Nanobody substitutions against Streptococcus pneumoniae deoxyribose-phosphate aldolase

This site on Streptococcus pneumoniae deoxyribose-phosphate aldolase mixes acidic loops, basic helical residues, exposed backbone and small nonpolar patches. A binder has to cover that uneven surface while compensating for the water it strips from polar groups. All structures and outcomes here are model predictions, and none is an experimental measurement.

Target sequence: MKLNKYIDHTLLKQDAKKKQIDSLLSEAREYGFASVCVNPTWVEHAKKGLEGTDVKVCTVVGFPLGATTSTVKAFETKEAIQNGADEIDMVINVGALKSGDLALVESDIRAVVEASGDKLVKVIIEACLLTDQEKVLACQLAQKAGADFVKTSTGFSTGGATIADVRLMRETVGPDMGVKAAGGARSYADALTFVEAGATRIGTSAGVAILKGELADGDY

Starting nanobody: EVQLVESGGGVVQPGGSLRLSCAASGFTLGAKSTYWYRQAAGIERELIAAITSEGSTNYVDSVKGRFTISRDNSENTMYLQMNSLRAEDTGLYYCARLVRGFTPSGDSEDGYVSWGQGTLVTVSS

Modelled complex:
Amino acid sequence: MKLNKYIDHTLLKQDAKKKQIDSLLSEAREYGFASVCVNPTWVEHAKKGLEGTDVKVCTVVGFPLGATTSTVKAFETKEAIQNGADEIDMVINVGALKSGDLALVESDIRAVVEASGDKLVKVIIEACLLTDQEKVLACQLAQKAGADFVKTSTGFSTGGATIADVRLMRETVGPDMGVKAAGGARSYADALTFVEAGATRIGTSAGVAILKGELADGDY
Amino acid sequence: EVQLVESGGGVVQPGGSLRLSCAASGFTLGAKSTYWYRQAAGIERELIAAITSEGSTNYVDSVKGRFTISRDNSENTMYLQMNSLRAEDTGLYYCARLVRGFTPSGDSEDGYVSWGQGTLVTVSS
């Protein structure tokens, strides 16, 4: 199975250097990934580095905690898009969800979706912190708010994607909405099992190893 | 559970007016751009009007000045006001949104246009 267009090739370490971003971009050009996923400070550089290709620039908003205000998440979104982002990965307000404030969870997502114009928005639910009922609620609210994807994990918490979570998220959102598995895809076999479970994107730092059939070490 | 439902079509004489409605359920209509398409017999569906999340509107030349797209966010409903109708406006009218949750099967698009059942407009001479 050809997996290159499933992969958001990711470098989100806070200490990433420009040369590491450049290597990420070179790899994305060579393998034709769906996107690169970088922190907002690298968006403009990445967009320039991918000119002439169909590789998208993905960045993160309210990341990794999801705990900032909706106004700040919307501002981050608008600024990132102005700088060249094609796709936005936002984190839900997990504390609001745990507190039962479903209206705030939904309006927080909607603020980012509205700020994105027509750019693709993925909503990170941080599944490792949630019960199954909360995973279902978060996915339903993301769908209601008009997001394009639900995504399992930031890669910065206690757990990454699981097969069970990807299946539950796919069942919840139906066939039309995207599911992104992040945190845990280290090999071609891992990636394939997430795709079979219902993922249509995979967030990973190991995109090259996956396409080469090698096992990668790492958290993401 | 995500649906777009068009209504308001009918038979009208040339020069007449109709107002089409598009009710959305399962998602917030005003969060992203939404569209009106039409399809005359034997022709591919054509985009005729768009409204953005900010409320900006665009029209194809054949309907400019005659058709107005609008949205009522409190009702989660989009409208197409059609004035000065002509025989060539006869067709099936669809409201639409872009769905972008799939890995592209081809090389050019990362999504597809999703639409309702359509509502028929007949301008009889």
């Amino acid at each position: 199975m050809k997996l290159n267009k499933y992969i958001d090739h990711t470098l989100l370490k806070q200490d990433a250097k420009k040369k590491q971003i450049d290597s990420l971009l070179s790899e994305a050009r060579e393998y034709g990934f769906a996107s690169v996923c970088v922190n907002p400070t690298w968006v403009e550089h990445a967009k320039k580095g991918l000119e002439g290709t169909d590789v998208k620039v993905c960045t993160v908003v309210g990341f990794p905690l999801g705990a900032t205000t909706s106004t700040v998440k919307a501002f981050e979104t608008k600024e990132a898009i102005q700088n060249g982002a094609d796709e936005i990965d936002m984190v839900i307000n997990v504390g609001a969800l745990k507190s039962g404030d479903l209206a705030l969870v939904e309006s927080d997502i909607r603020a980012v979706v509205e700020a994105s114009g027509d750019k693709l928005v993925k909503v990170i639910i941080e599944a490792c912190l949630l019960t199954d009922q909360e995973k279902v609620l978060a996915c339903q609210l993301a769908q209601k708010a008009g997001a394009d994807f639900v995504k399992t994990s930031t890669g910065f918490s206690t757990g990454g994607a699981t097969i069970a979570d990807v299946r539950l998220m796919r069942e919840t959102v139906g066939p039309d909405m995207g599911v992104k598995a992040a945190g845990g895809a280290r090999s071609y076999a891992d990636a394939l099992t997430f795709v079979e479970a219902g993922a249509t994107r995979i967030g990973t730092s190991a995109g090259v190893a996956i396409l080469k059939g090698e096992l990668a070490d790492g958290d993401y | 559970e995500v649906q777009l439902v068009e209504s308001g079509g009918g038979v009208v004489q040339p020069g007449g007016s109709l107002r089409l409605s598009c009710a959305a359920s399962g998602f917030t209509l005003g969060a992203k751009s939404t569209y009106w398409y039409r399809q005359a017999a034997g022709i591919e569906r054509e985009l005729i009007a768009a409204i953005t999340s900010e409320g900006s509107t665009n029209y194809v030349d054949s309907v400019k000045g005659r058709f107005t797209i609008s949205r009522d966010n409190s009702e989660n409903t989009m409208y197409l006001q059609m004035n000065s109708l002509r025989a060539e406006d006869t067709g099936l009218y669809y409201c639409a949104r872009l769905v972008r949750g799939f890995t592209p099967s081809g090389d050019s698009e990362d999504g597809y246009v999703s639409w309702g059942q359509g509502t028929l407009v007949t301008v009889s001479s």

Numbering runs sequentially along each chain, without an antibody scheme. Each step makes substitutions in the parent sequence, meaning the best nanobody so far.

Step 1 makes F102K in CDR3, where the phenylalanine rests against target P175 and D176. The variant outperforms the starting design in silico. K102 gives up P175 but stays against D176, adding a salt bridge and a hydrogen bond between their backbones. Binder P104 takes over from T103 on target Y6 and forms a backbone hydrogen bond to target R201. Lysine probably suits this acidic loop better than an aromatic ring does. F102K is carried forward.

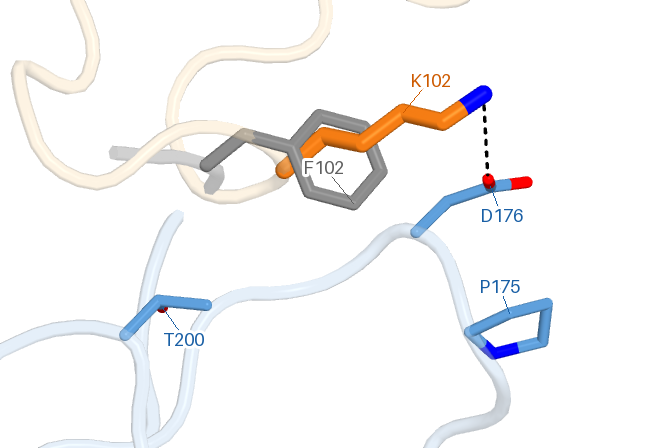
F102K, with the old side chain gray, the new one orange, and target P175, D176 and T200 blue. Throughout, dashed lines are the polar contacts of just the one model drawn; only those that persist from model to model count as bonds in the text.

Step 2 makes K32R in CDR1. The lysine lies against target V113 and forms a salt bridge with D148. Arginine is superior by the score. It keeps both contacts and adds hydrogen bonds to target S116 and the backbone of K119 and G146. Its broad guanidinium group likely reaches more acceptors at once while preserving the charge. K32R joins the parent sequence.

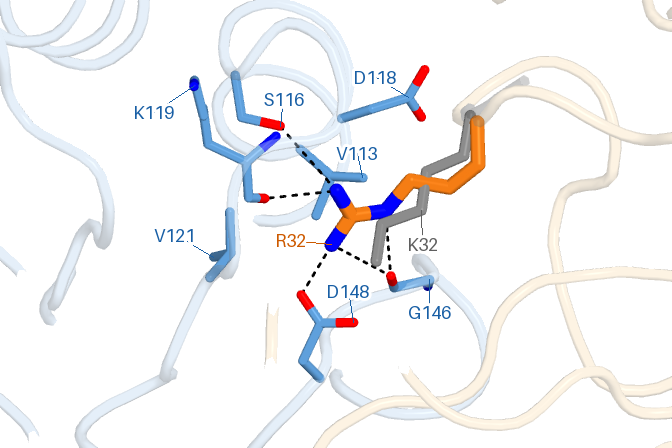
K32R among target V113, S116, K119, G146 and D148.

Step 3 tries G26S at a CDR1 glycine that only grazes target Q143 and K144. It underperforms the parent sequence in silico and is dropped. Serine is just as peripheral, but contacts shift elsewhere. Despite gains such as a backbone hydrogen bond between binder G101 and target G178, binder V2 and V99 lose their packing and R100 loses its salt bridge with target D148. The cost may therefore be indirect.

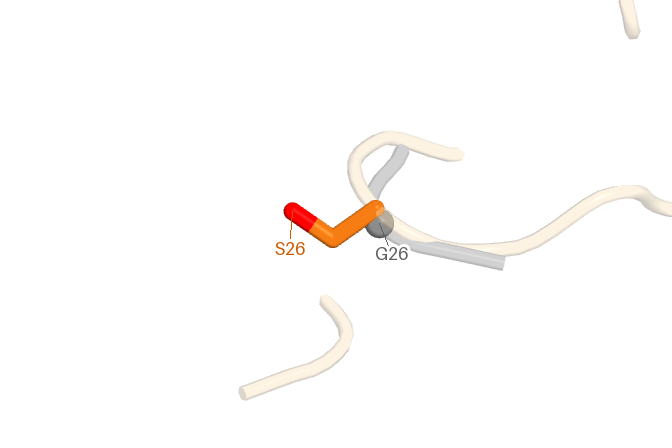
G26S, with no target residue near enough to be drawn.

Step 4 introduces T103N in CDR3, where threonine brushes target T200. The variant is about level by the score, so T103 stays. Asparagine finds no lasting contact, and hydrogen bonds gained by binder R32 and Y112 bring no clear benefit. This side chain appears to contribute little.

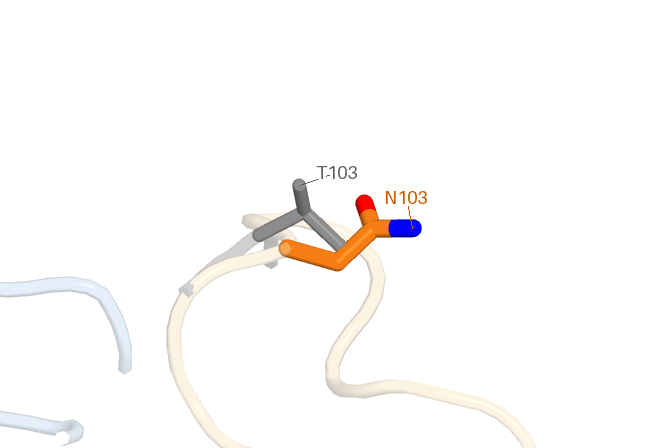
T103N, with no target residue in drawing range.

Step 5 combines G101H, P104Q and S105E in CDR3. The G101 backbone hydrogen-bonds to target T200, P104 sits against target Y6, and S105 skims target K5. The combination is far inferior by the score and is discarded. The model cannot place this nanobody with confidence. Crowding at 101 or loss of the rigid proline could be responsible, but the effects cannot be separated.

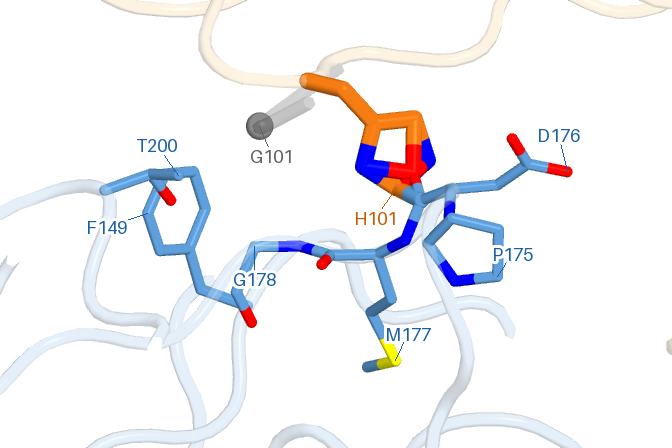
G101H beside target F149, D176, G178 and T200.

Step 6 makes S108I at a CDR3 serine with no persistent target contact. It underperforms in silico, and the parent sequence stands. Isoleucine also finds no partner. Binder R32 and S105 gain contacts, while R100 loses its salt bridge with target D148. A shift in the loop is possible, though nothing at 108 itself explains the result.

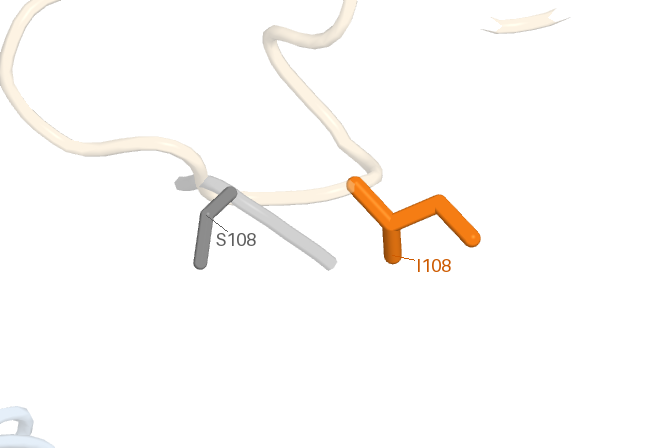
S108I, with the old binder laid onto the new pose.

Step 7 tests R32E. The arginine lies on target V113, pairs with D148, and hydrogen-bonds to S116 and the backbone of K119 and G146. Glutamate underperforms by a wide margin in silico, so R32 remains. No reliable pose emerges. A carboxylate would be expected to repel target D148, and it cannot donate hydrogen bonds to the surrounding carbonyls.

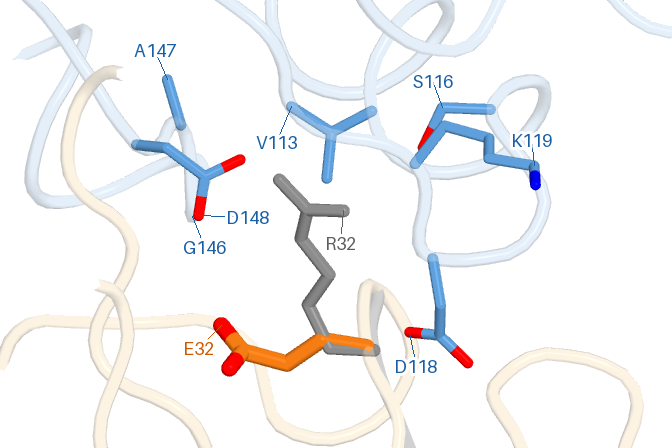
R32E laid onto the earlier design's pose, near target V113, S116, K119, G146 and D148.

Step 8 groups A31V in CDR1 with G101R and S105R in CDR3. A31 lightly touches target R110, V113, E114 and A145, G101 has its backbone bond to target T200, and S105 grazes target K5. The variant is far inferior by the score and is not kept. Its placement is uncertain. Every substitution adds bulk, which may exceed the room available, but none can be blamed alone.

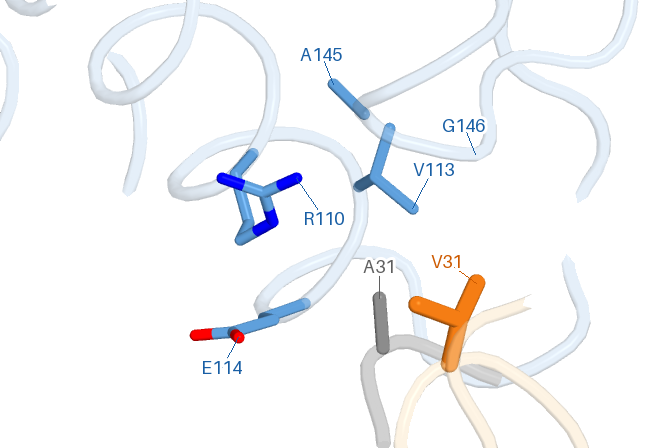
A31V facing target R110, V113, E114, A145 and G146.

Step 9 applies R32K, K102F and P104L. R32 holds its polar network around target D148, K102 pairs with target D176, and P104 rests on target Y6. In silico the set greatly underperforms the parent sequence, which is retained. No dependable pose is found. Undoing the earlier gains probably costs something, but the starting design forms an interface with K32 and F102, so suspicion also falls on P104L.

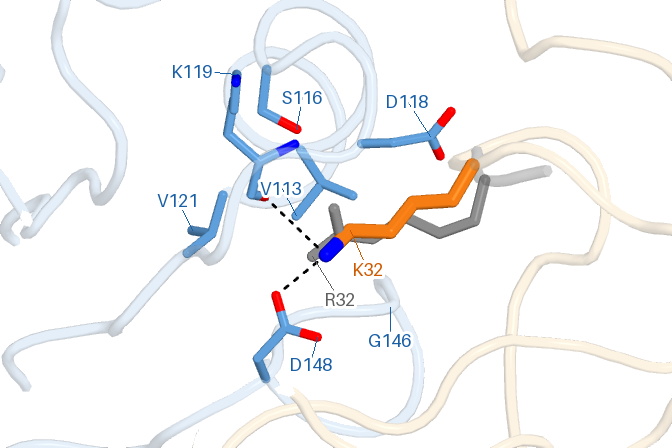
R32K alongside target V113, S116, K119, G146 and D148.

Step 10 makes A31Y, at the alanine in glancing contact with target R110, V113, E114 and A145. Tyrosine is far inferior by the score and is set aside. It leans on target R110 and A145 and hydrogen-bonds to R110, while binder T28 loses its contact with R110. The ring may fit awkwardly against these helices, and its added contacts do not translate into stronger predicted binding.

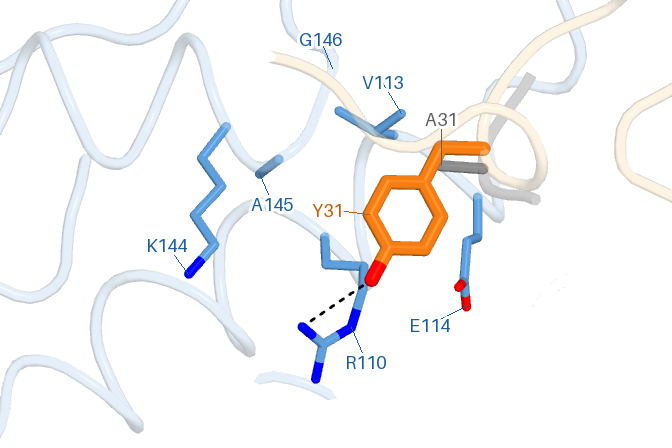
A31Y near target R110, V113, E114 and A145.

Step 11 tries F27L in CDR1, where phenylalanine only brushes target Q143 and K144. The variant underperforms heavily in silico, and F27 stays. Leucine has no stable target contact. Although some contacts appear elsewhere, binder T28 comes off target R110, and R32 loses target V113 and its hydrogen bond to G146. The aromatic ring plausibly supports the shape of CDR1 and so positions its neighbors.

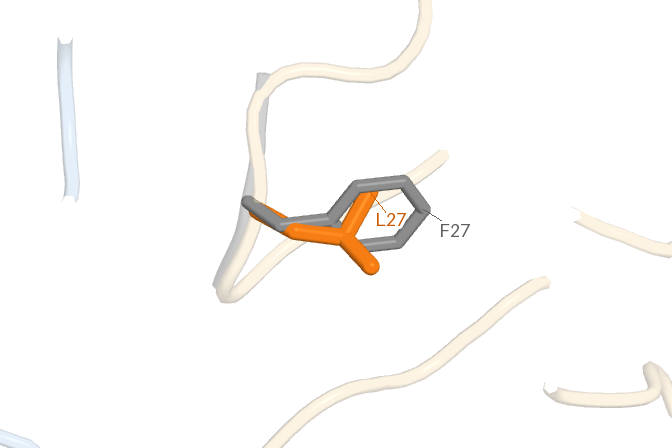
F27L, with the old binder superimposed on the new pose.

Step 12 combines G26A in CDR1, E54K in CDR2 and T103Y in CDR3. G26 skims target Q143 and K144, E54 has no lasting contact, and T103 just reaches target T200. The combination is superior by the score. A26 stays peripheral, and neither K54 nor Y103 settles against the target. Binder F27 now rests on target G146, while T28 loses target R110 and S33 loses its backbone bond to target D118. These contacts do not explain the gain or single out a substitution. All three enter the parent sequence.

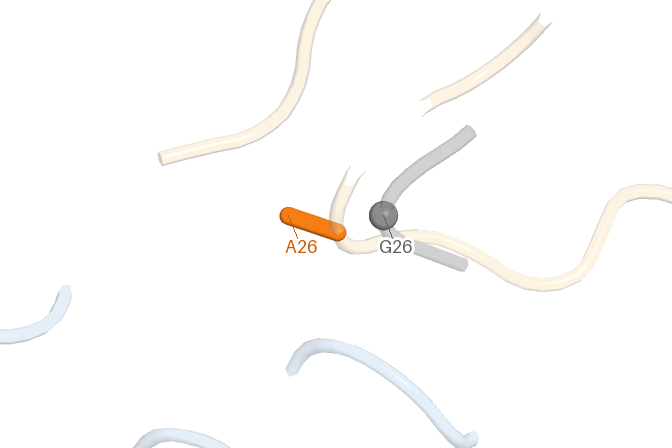
G26A, with no target residue close enough to appear.

Step 13 makes G101V, at the glycine whose backbone bonds to target T200. Valine is far inferior by the score and is rejected. The model gives no trustworthy pose. This isolated change suggests that the position lacks room for a side chain or needs a backbone shape that favors glycine, which also fits the variants containing histidine or arginine here.

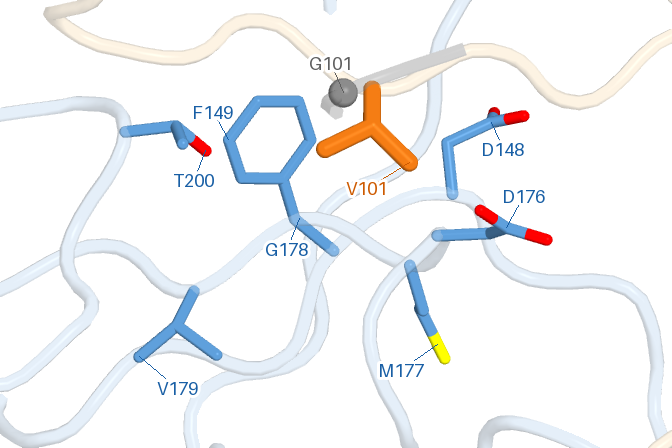
G101V laid onto the earlier design's pose, beside target F149, D176, G178 and T200.

Step 14 brings together A31Q, R32L and P104W. A31 grazes target V113, A145 and G146, R32 maintains its network around target D148, and P104 now lies against both target K5 and Y6. The variant underperforms severely in silico and is dropped. It cannot be placed confidently. Leucine can supply neither the charge nor the hydrogen bonds of arginine, a likely cost, though the larger residues at 31 and 104 may also contribute.

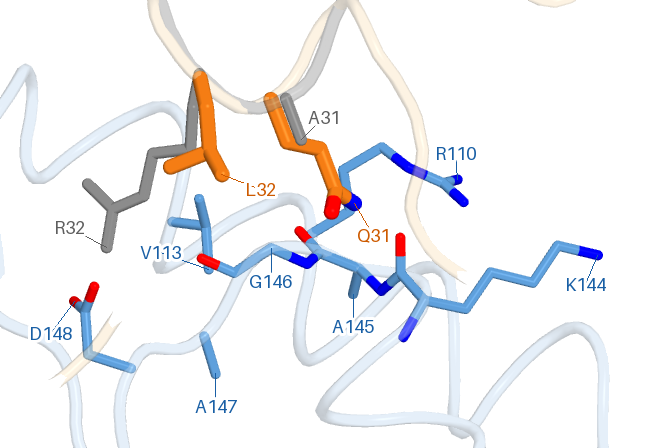
R32L and A31Q laid onto the earlier design's pose, near target R110, V113, A145, G146 and D148.

Step 15 tests P104D, replacing the proline that sits on target K5 and Y6. Aspartate is far inferior by the score, so proline stays. D104 makes no steady contact, even with target K5 nearby. Binder Y103 now lies on K5, and K102 loses its salt bridge with target D176. Proline probably provides both a compact nonpolar surface and a restraint on CDR3, consistent with the combinations containing glutamine, leucine or tryptophan here.

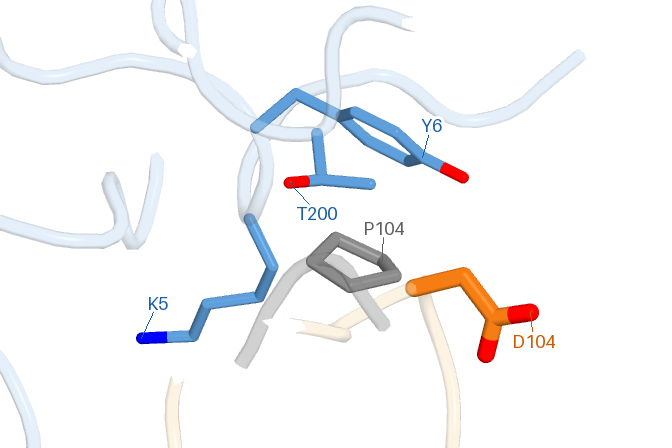
P104D with target K5, Y6 and T200.

The best design comes from step 12 and carries G26A, K32R, E54K, F102K and T103Y. It far outperforms the starting nanobody in silico, and its interface is predicted with confidence.

Final sequence: EVQLVESGGGVVQPGGSLRLSCAASAFTLGARSTYWYRQAAGIERELIAAITSKGSTNYVDSVKGRFTISRDNSENTMYLQMNSLRAEDTGLYYCARLVRGKYPSGDSEDGYVSWGQGTLVTVSS

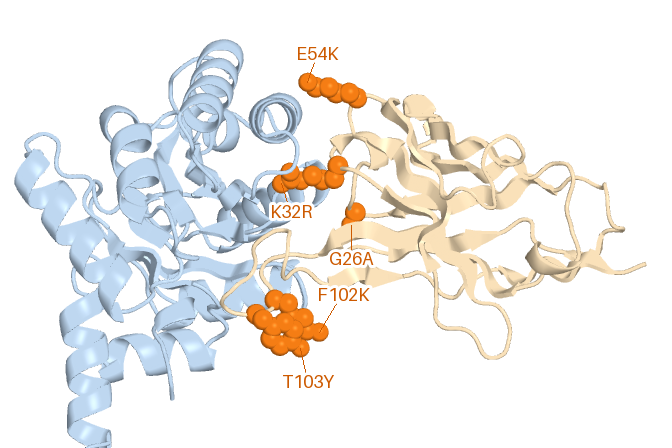
The whole final complex, with the target pale blue, the binder pale orange, and side chains that differ from the start as orange spheres.

The predictions favor a binder that meets this target's acidic loops with well-placed positive side chains. Arginine at 32 pairs with target D148 and donates hydrogen bonds around it, lysine at 102 pairs with target D176, and R100, which is never varied, also engages D148. Glycine is preferred at 101 beside target T200, proline at 104 against target K5 and Y6, phenylalanine at 27 and a small residue at 31. Binder T28 and S33 add hydrogen bonds to target K144 and D118, respectively, while V2 and V99 add packing. Position 103 appears tolerant. The predictions argue against acidic residues at 32 or 104, bulk at 31 or 101, and peripheral substitutions that disturb the salt bridges.